# A helical minibinder on a HIT domain-containing protein

The starting design, an 80-residue minibinder, laid its first two helices against a HIT domain-containing protein from Actinomycetota. All structures and binding effects described here were predicted by computation, and none was measured.

Target sequence: MSDCLFCRIIEGEIPSKFVYEDETAVAFLDINPWQQGHTLVVPRRHVADALEDPTALAEITPAIGAVGNLLKKKLGASACNILSNAGADSGQEVFHLHVHVLPRYADNPGISNMRGPISDDLDQVHSRITAKR

Starting binder: QPSRRERERGRRRMRRAREIYFELFEAGPSPSERAYYMRSFEYNYRRAAEEAGVSPERVDRVIAMVRRRSEELAERQRRR

Backbone model:
Amino acid sequence: MSDCLFCRIIEGEIPSKFVYEDETAVAFLDINPWQQGHTLVVPRRHVADALEDPTALAEITPAIGAVGNLLKKKLGASACNILSNAGADSGQEVFHLHVHVLPRYADNPGISNMRGPISDDLDQVHSRITAKR
Amino acid sequence: QPSRRERERGRRRMRRAREIYFELFEAGPSPSERAYYMRSFEYNYRRAAEEAGVSPERVDRVIAMVRRRSEELAERQRRR
């Protein structure tokens, strides 16, 4: 049936620290957290990432909001990063859509710099994106 | 000291973890998935072992064996 770790977790076959669930989503703590309280919000149905089926991301948006507010209330987080990696080169390790909700605290704010090489040919980039081909 | 019922539950969870994760490893996960699955196995297996009262030394040997088996499966899958 399932060759996906997160599907096994959702089905209850593998224990996890669940913090939220509804009809379309579950949320559980990441066992290798980047920040204290690092939580994964996942759709119950299997979708590899947010780009392959954007409707799955839409379905879990209420859960993402609920989890973020729960972490602020219960852990005293002042902010959250909300991100999802789509594809191995972005850092995705399990190919079941998951949204990281990363609580942040005043003593360690911010995220890693995501800047890479930047071109000054903005018109060229825009033309490539808007080309009919 | 864990109760008899807790030890029995822990032993069941240890067996179940080996079964489930072996199925996951056999499914041919990518290298990054395999690494993640292995970390997940270690975490859950250790917690089940604590409940079962099994020594850390024995747990370490089982984890090492599972890691070797996972790598052997990965090697076979690459040769196809």

Binder helix 1 covered the target's N-terminal region with Ile20, Tyr21, Leu24 and Ala27, while its Arg16 and Glu23 formed salt bridges with target Glu13 and Arg8. Helix 2 set Tyr36 and Tyr37 against target Leu5 and reached the target loop from Gln92 to Phe95. Each mutant was built on the best design so far, called the parent sequence, and compared with it.

## The Arg8 edge and the Leu5 patch

Changing glutamate 23 to glutamine and glutamate 33 to leucine was predicted to make a far poorer binder than the parent sequence. Glu23 had paired with target Arg8, and Glu33 had rested on target Phe95. Neutral glutamine cannot form a salt bridge, which may have mattered, but no reliable bound structure emerged.

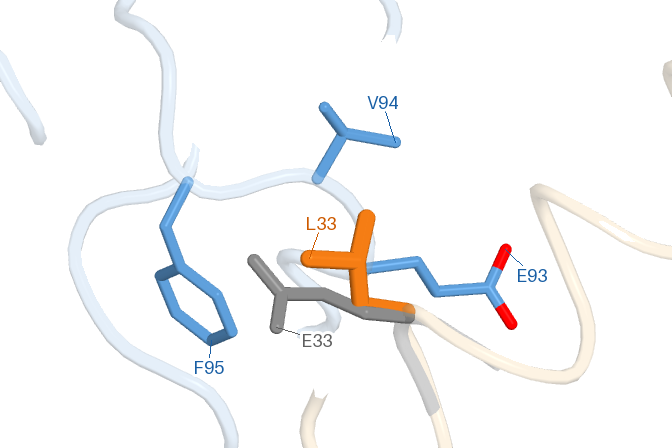
Glutamate 33 to leucine, overlaid on the parent's pose near target Glu93, Val94 and Phe95, with the old side chain gray, the new one orange and target residues blue. Throughout, dashed lines are the polar contacts of just the one model drawn; only those that persist from model to model count as bonds in the text.

Against the target, the mutant with tyrosine 21 to phenylalanine and serine 32 to valine performed far worse in prediction. Tyr21 had lain against target Leu5 and Ile14, while Ser32 only grazed the Gln92 loop. The mutant could not be placed with confidence, and the old contacts did not explain why losing these hydroxyls would cost so much.

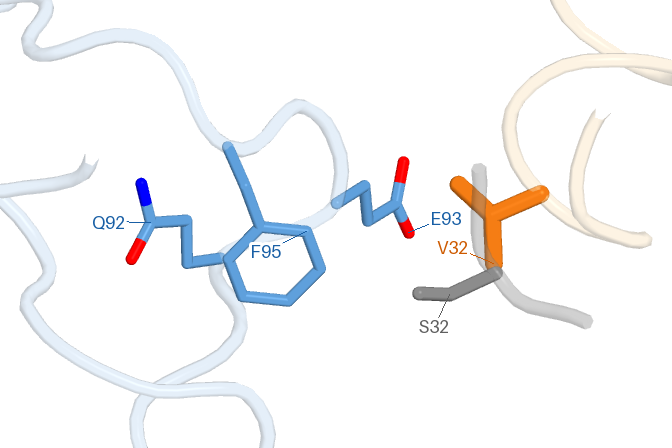
Serine 32 to valine beside target Gln92, Glu93 and Phe95.

Glutamate 23 to tryptophan with tyrosine 37 to valine was expected to impair binding severely. The pair removed both the charge facing target Arg8 and a ring covering target Leu5. Either loss could have contributed, and the new contacts remained uncertain.

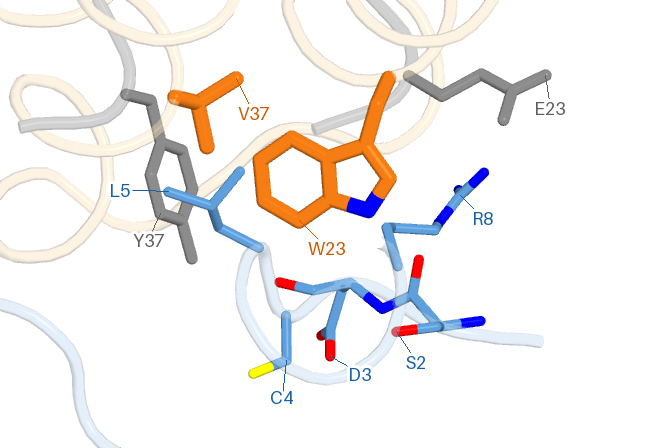
Glutamate 23 to tryptophan and tyrosine 37 to valine, overlaid on the parent's pose near target Leu5 and Arg8.

For glutamate 23 to phenylalanine, tyrosine 37 to valine and asparagine 44 to aspartate, the prediction was a major setback, with no dependable binding geometry. The same Arg8 and Leu5 partners were affected, and the aspartate added a charge where Asn44 had touched the target's nonpolar Pro15.

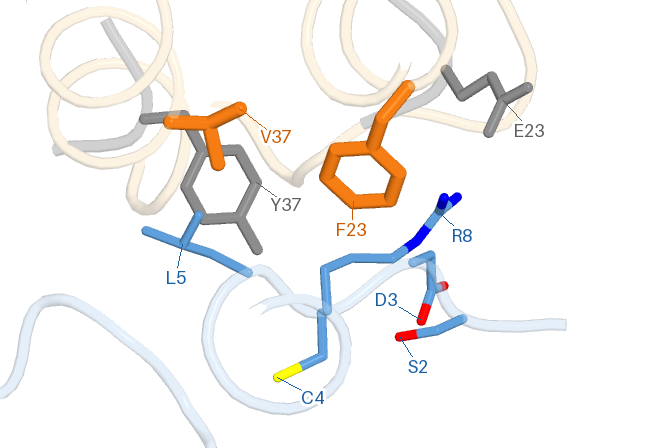
Glutamate 23 to phenylalanine and tyrosine 37 to valine, overlaid on the parent's pose near target Cys4, Leu5 and Arg8.

If leucine 24 to glutamine and alanine 27 to lysine were made, binding would be expected to suffer badly. Leu24 had fitted against target Asp3, Cys4 and Leu5, with Ala27 beside Asp3. Lysine might complement that aspartate, but a polar amide plausibly suited leucine's site poorly. No clear arrangement was found.

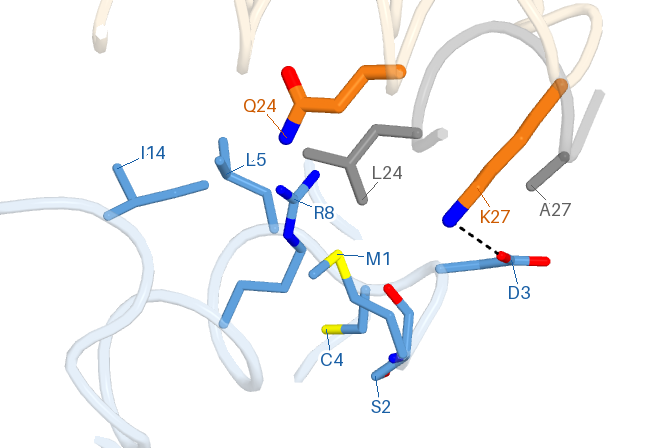
Leucine 24 to glutamine and alanine 27 to lysine near target Asp3, Cys4 and Leu5.

## Around Ile14 and Glu93

Tyrosine 21 to isoleucine with arginine 39 to tyrosine was predicted to give a much weaker binder, whose position on the target was unresolved. The mutant gave up a ring over target Leu5 and Ile14 together with the salt bridge to target Glu93, so the two effects could not be separated.

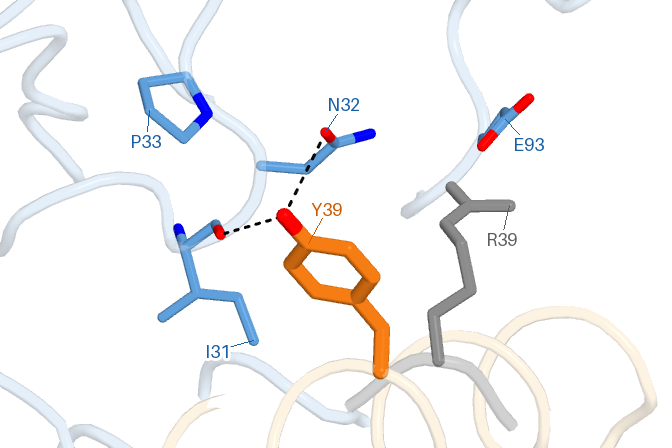
Arginine 39 to tyrosine near target Ile31, Asn32 and Glu93.

The mutant carrying isoleucine 20 to asparagine and tyrosine 21 to methionine fared far worse in prediction than the parent sequence. Both original residues had contacted target Ile14, and Ile20 also met Arg8 and Glu13. A short amide and a flexible chain may have covered this surface poorly, though the modelled complex was too uncertain to tell.

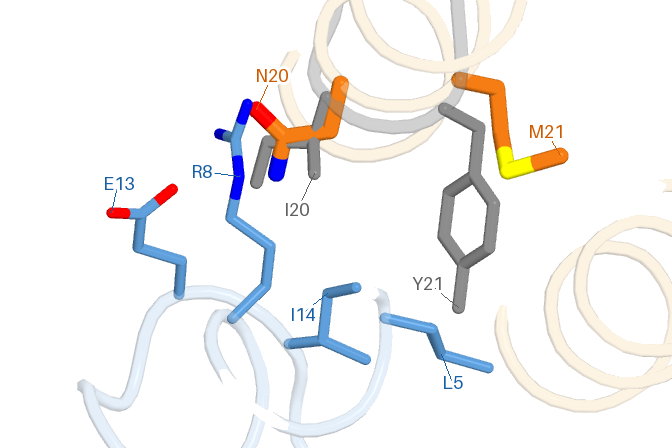
Isoleucine 20 to asparagine and tyrosine 21 to methionine, overlaid on the parent's pose near target Leu5, Arg8, Glu13 and Ile14.

Glutamate 8 to arginine, serine 32 to glutamate and arginine 58 to glutamate made little difference to predicted binding. Binder positions 8 and 58 had no persistent target contact before or after. Glu32 reached target Ala88 and Glu33 gained a hydrogen bond to the target's Phe95 backbone, perhaps offsetting the loss of Arg16's salt bridge. The parent sequence was retained.

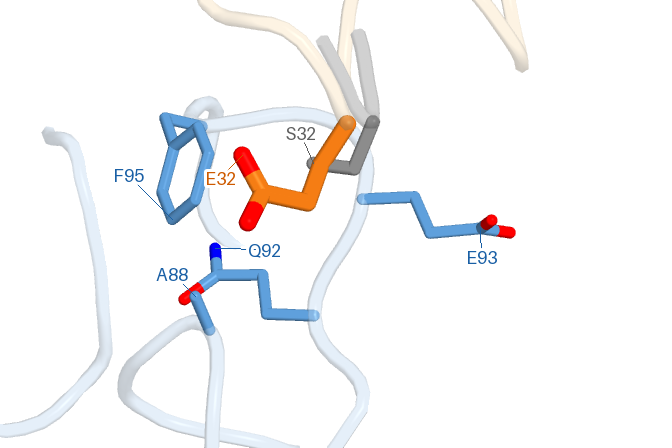
Serine 32 to glutamate with target Ala88, Gln92, Glu93 and Phe95.

## Both helices against Leu5

Leucine 24 to isoleucine with serine 40 to methionine amounted to a large predicted setback. Met40 packed against target Leu5 and Ile31, which serine had only brushed. Ile24, however, kept Leu5 while losing target Asp3 and Cys4. This suggested that shape mattered at position 24 as well as hydrophobicity, since isoleucine branches closer to the backbone, although methionine could have shared the blame.

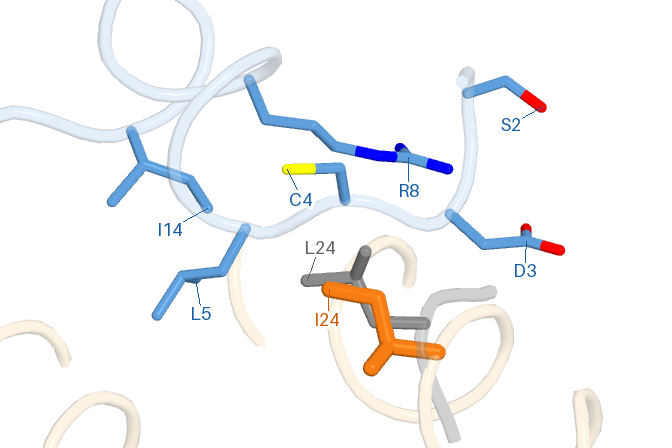
Leucine 24 to isoleucine near target Asp3, Cys4 and Leu5.

With leucine 24 to proline, tyrosine 36 to isoleucine and arginine 39 to asparagine, binding would be expected to weaken greatly. No credible complex emerged. Proline tends to disrupt helices, Tyr36 had bridged target Leu5, Phe6, Glu93 and Val94, and asparagine lacked arginine's charge for pairing with Glu93.

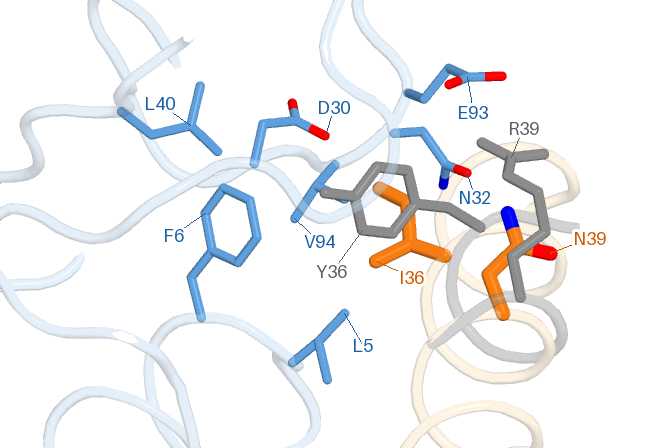
Tyrosine 36 to isoleucine and arginine 39 to asparagine, overlaid on the parent's pose near target Leu5, Phe6, Glu93 and Val94.

Glutamate 23 to lysine, leucine 24 to methionine and tyrosine 36 to glutamate were predicted to produce a far poorer binder. Its contacts could not be established, but repulsion was plausible: lysine would face target Arg8, and glutamate would approach target Glu93. Methionine also altered the shape presented to target Cys4 and Leu5.

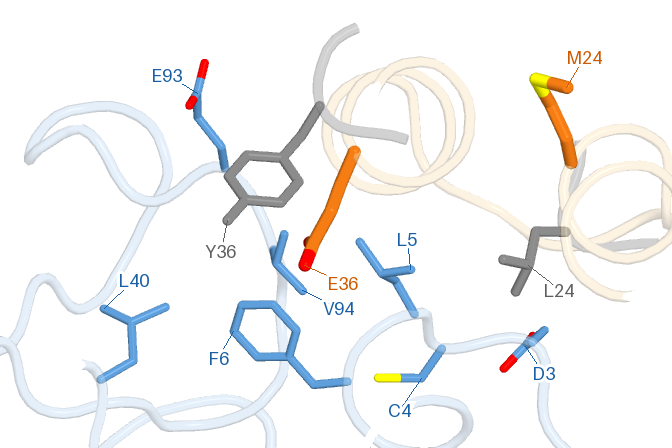
Tyrosine 36 to glutamate and leucine 24 to methionine, overlaid on the parent's pose near target Cys4, Leu5, Phe6 and Glu93.

The mutant combining tyrosine 36 to alanine and tyrosine 37 to serine performed far worse in prediction and found no trustworthy placement. Both rings had covered target Leu5, and such small replacements probably left it and neighboring Phe6 poorly buried.

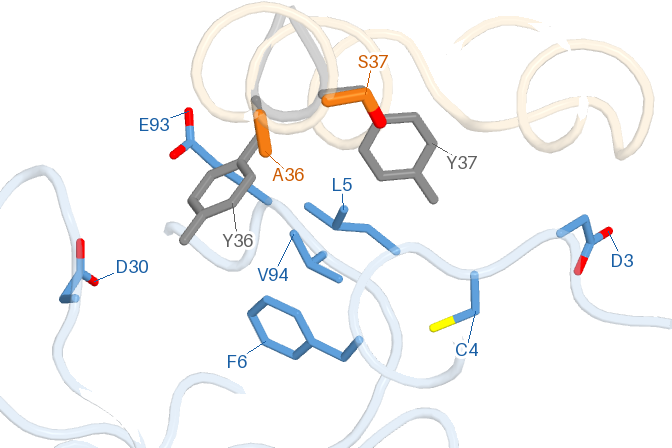
Tyrosine 36 to alanine and tyrosine 37 to serine, overlaid on the parent's pose near target Leu5, Phe6 and Val94.

## From the target's N-terminus to Pro15 and Ile31

Serine 40 to tyrosine with tyrosine 43 to histidine was predicted to improve binding. Where serine had scarcely reached the target, Tyr40 contacted Leu5, Ile9, Ile14 and Ile31 and hydrogen-bonded to Ser16. His43 kept its predecessor's contact with Ile31. Binder Asn44 gained a hydrogen bond to the Pro15 backbone, while Ile20 lost touch with Arg8. Filling a hydrophobic hollow seemed the likeliest explanation, though neither substitution was tested alone. Both entered the parent sequence.

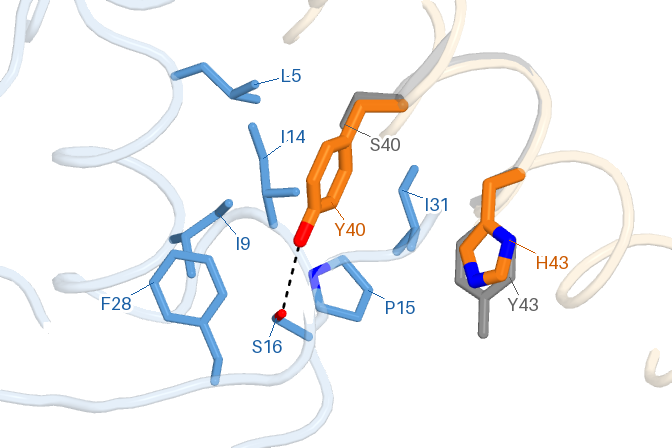
Serine 40 to tyrosine and tyrosine 43 to histidine with target Leu5, Ile9, Ile14, Ser16 and Ile31.

For glutamate 23 to isoleucine, leucine 24 to valine and serine 32 to aspartate, the computed result was a severe setback, without a well-defined complex. The Arg8 salt bridge was again forfeited, and valine had less reach toward target Asp3 and Cys4. Aspartate also put a negative charge where Ser32 had come to rest on target Glu93.

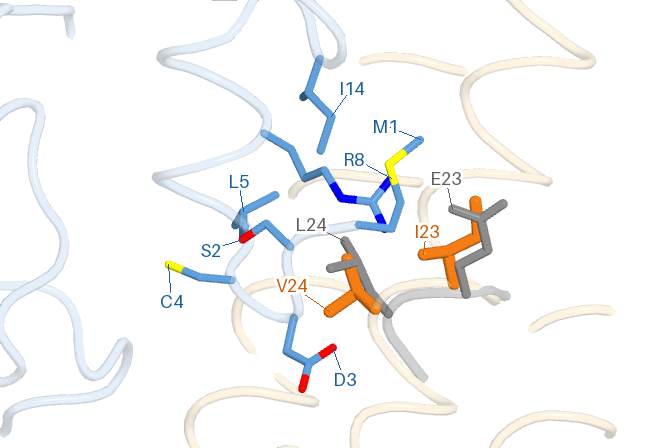
Leucine 24 to valine and glutamate 23 to isoleucine, overlaid on the parent's pose near target Asp3, Cys4, Leu5 and Arg8.

If alanine 17 to leucine, serine 30 to proline and asparagine 44 to valine were made, binding would be expected to improve. Val44 traded asparagine's hydrogen bond for packing against both target Ile14 and Pro15. Leu17 lightly touched that stretch, which alanine had not steadily reached, and Pro30, in the binder's loop, settled on target Phe95, which serine had only skimmed. Binder Ile20 regained Arg8, Ser32 hydrogen-bonded to the Glu93 backbone, and Glu33 met Val94. Broader nonpolar contact plausibly accounted for the gain, and all three substitutions were carried forward.

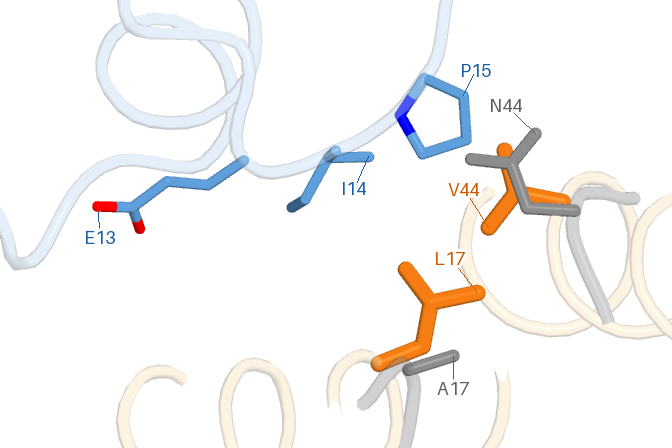
Asparagine 44 to valine and alanine 17 to leucine with target Glu13, Ile14 and Pro15.

Arginine 13 to methionine with tyrosine 21 to phenylalanine was predicted to make a better binder than the parent sequence. Met13 lay against target Pro15, whereas arginine had made no lasting contact, and Phe21 preserved the ring over target Leu5 and Ile14. The added contact may have supplied the benefit. Phe21 had earlier appeared in a much poorer mutant, so its effect seemed to depend on the surrounding sequence or was masked by its partner. This mutant became the parent sequence.

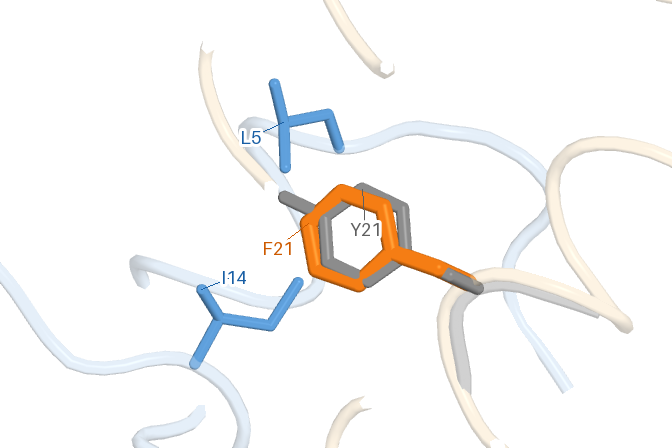
Tyrosine 21 to phenylalanine against target Leu5 and Ile14.

## The Asp3 edge, the Ser16 hollow and the Phe95 loop

Against the target, leucine 24 to asparagine with alanine 27 to lysine performed far worse in prediction. Lys27 still touched target Asp3, but Asn24 lost leucine's hold on Cys4 and Leu5 and merely grazed Ser2, Asp3 and Arg8. Binder Tyr37 gained a hydrogen bond to the Asp3 backbone, yet Pro30, Ser32 and Glu33 lost contacts with target Phe95 or Glu93. A poor fit at position 24 may have unsettled the wider interface.

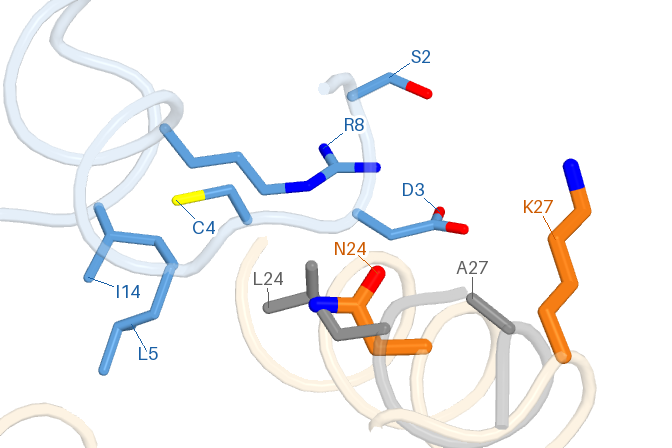
Leucine 24 to asparagine and alanine 27 to lysine near target Ser2, Asp3, Cys4, Leu5 and Arg8.

Isoleucine 20 to histidine, tyrosine 40 to phenylalanine and arginine 47 to threonine left computed binding about the same, and were not kept. His20 hydrogen-bonded to target Arg8 while still covering Glu13 and Ile14, and binder Leu24 also reached Arg8. Thr47 withdrew a positive charge from near target Lys17. Phe40 lost the hydrogen bond to target Ser16 but kept tyrosine's packing, suggesting that the ring mattered more than the hydroxyl, unless the other changes compensated.

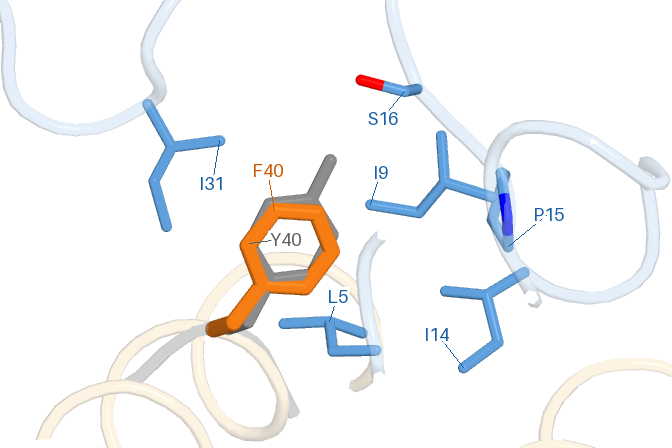
Tyrosine 40 to phenylalanine among target Leu5, Ile9, Ile14, Ser16 and Ile31.

Glutamate 26 to arginine with serine 32 to valine was predicted to be a neutral change, and the parent sequence stood. Binder position 26 made no regular target contact in either form. Val32 packed against target Glu93 and Phe95, perhaps balancing the loss of hydrogen bonds from Ser32 and Glu33 to the Glu93 backbone and of Tyr36's contact with Phe6. Like Phe21, Val32 was tolerated here despite their poor showing together in the starting design.

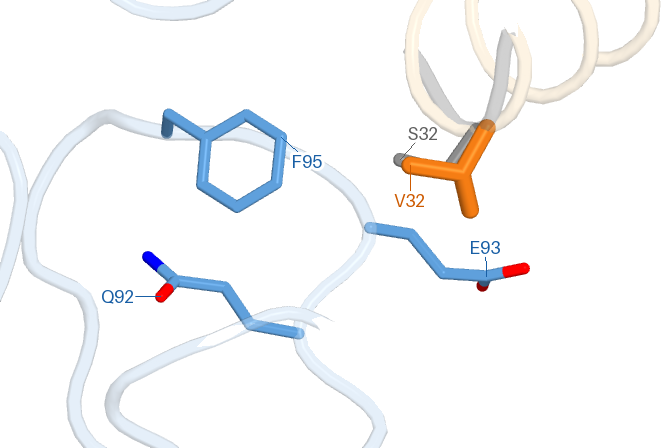
Serine 32 to valine beside target Gln92, Glu93 and Phe95.

## What the target's surface favored

The best design overall carried Met13, Leu17, Phe21, Pro30, Tyr40, His43 and Val44. It was predicted to bind far better than the starting design, with a confidently modelled interface.

Final binder: QPSRRERERGRRMMRRLREIFFELFEAGPPPSERAYYMRYFEHVYRRAAEEAGVSPERVDRVIAMVRRRSEELAERQRRR

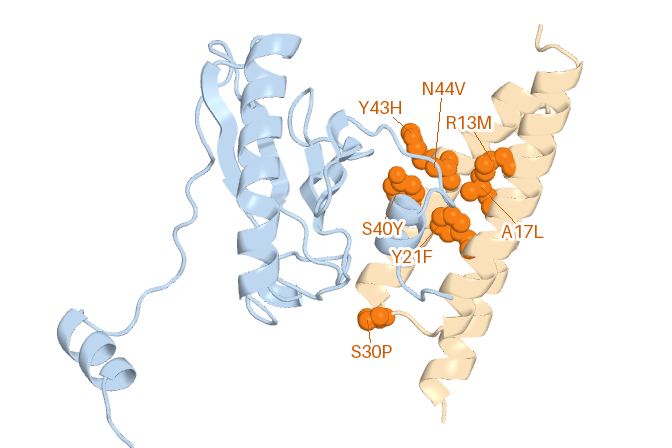
The final complex, with the target pale blue, the binder pale orange and side chains that differ from the start as orange spheres.

The predictions favored a continuous nonpolar surface over target Leu5, Ile14 and Pro15. On the binder, that meant leucine at 24, aromatic rings at 21, 36, 37 and 40, and hydrophobic side chains at 13 and 44. Around this core they favored Glu23 opposite target Arg8, Arg39 opposite Glu93, and Pro30 against Phe95. Binder positions 20 and 32 allowed some variation, and charge reversals at 8, 26 and 58, which made no steady target contact, appeared tolerated.

The predictions argued against replacing Glu23, Leu24 or Arg39, or exchanging the rings at 21, 36 and 37 for nonaromatic side chains. Every mutant that did so fared far worse, even with isoleucine at 24. Because substitutions always came in combination, the preferences at individual positions remained inferences.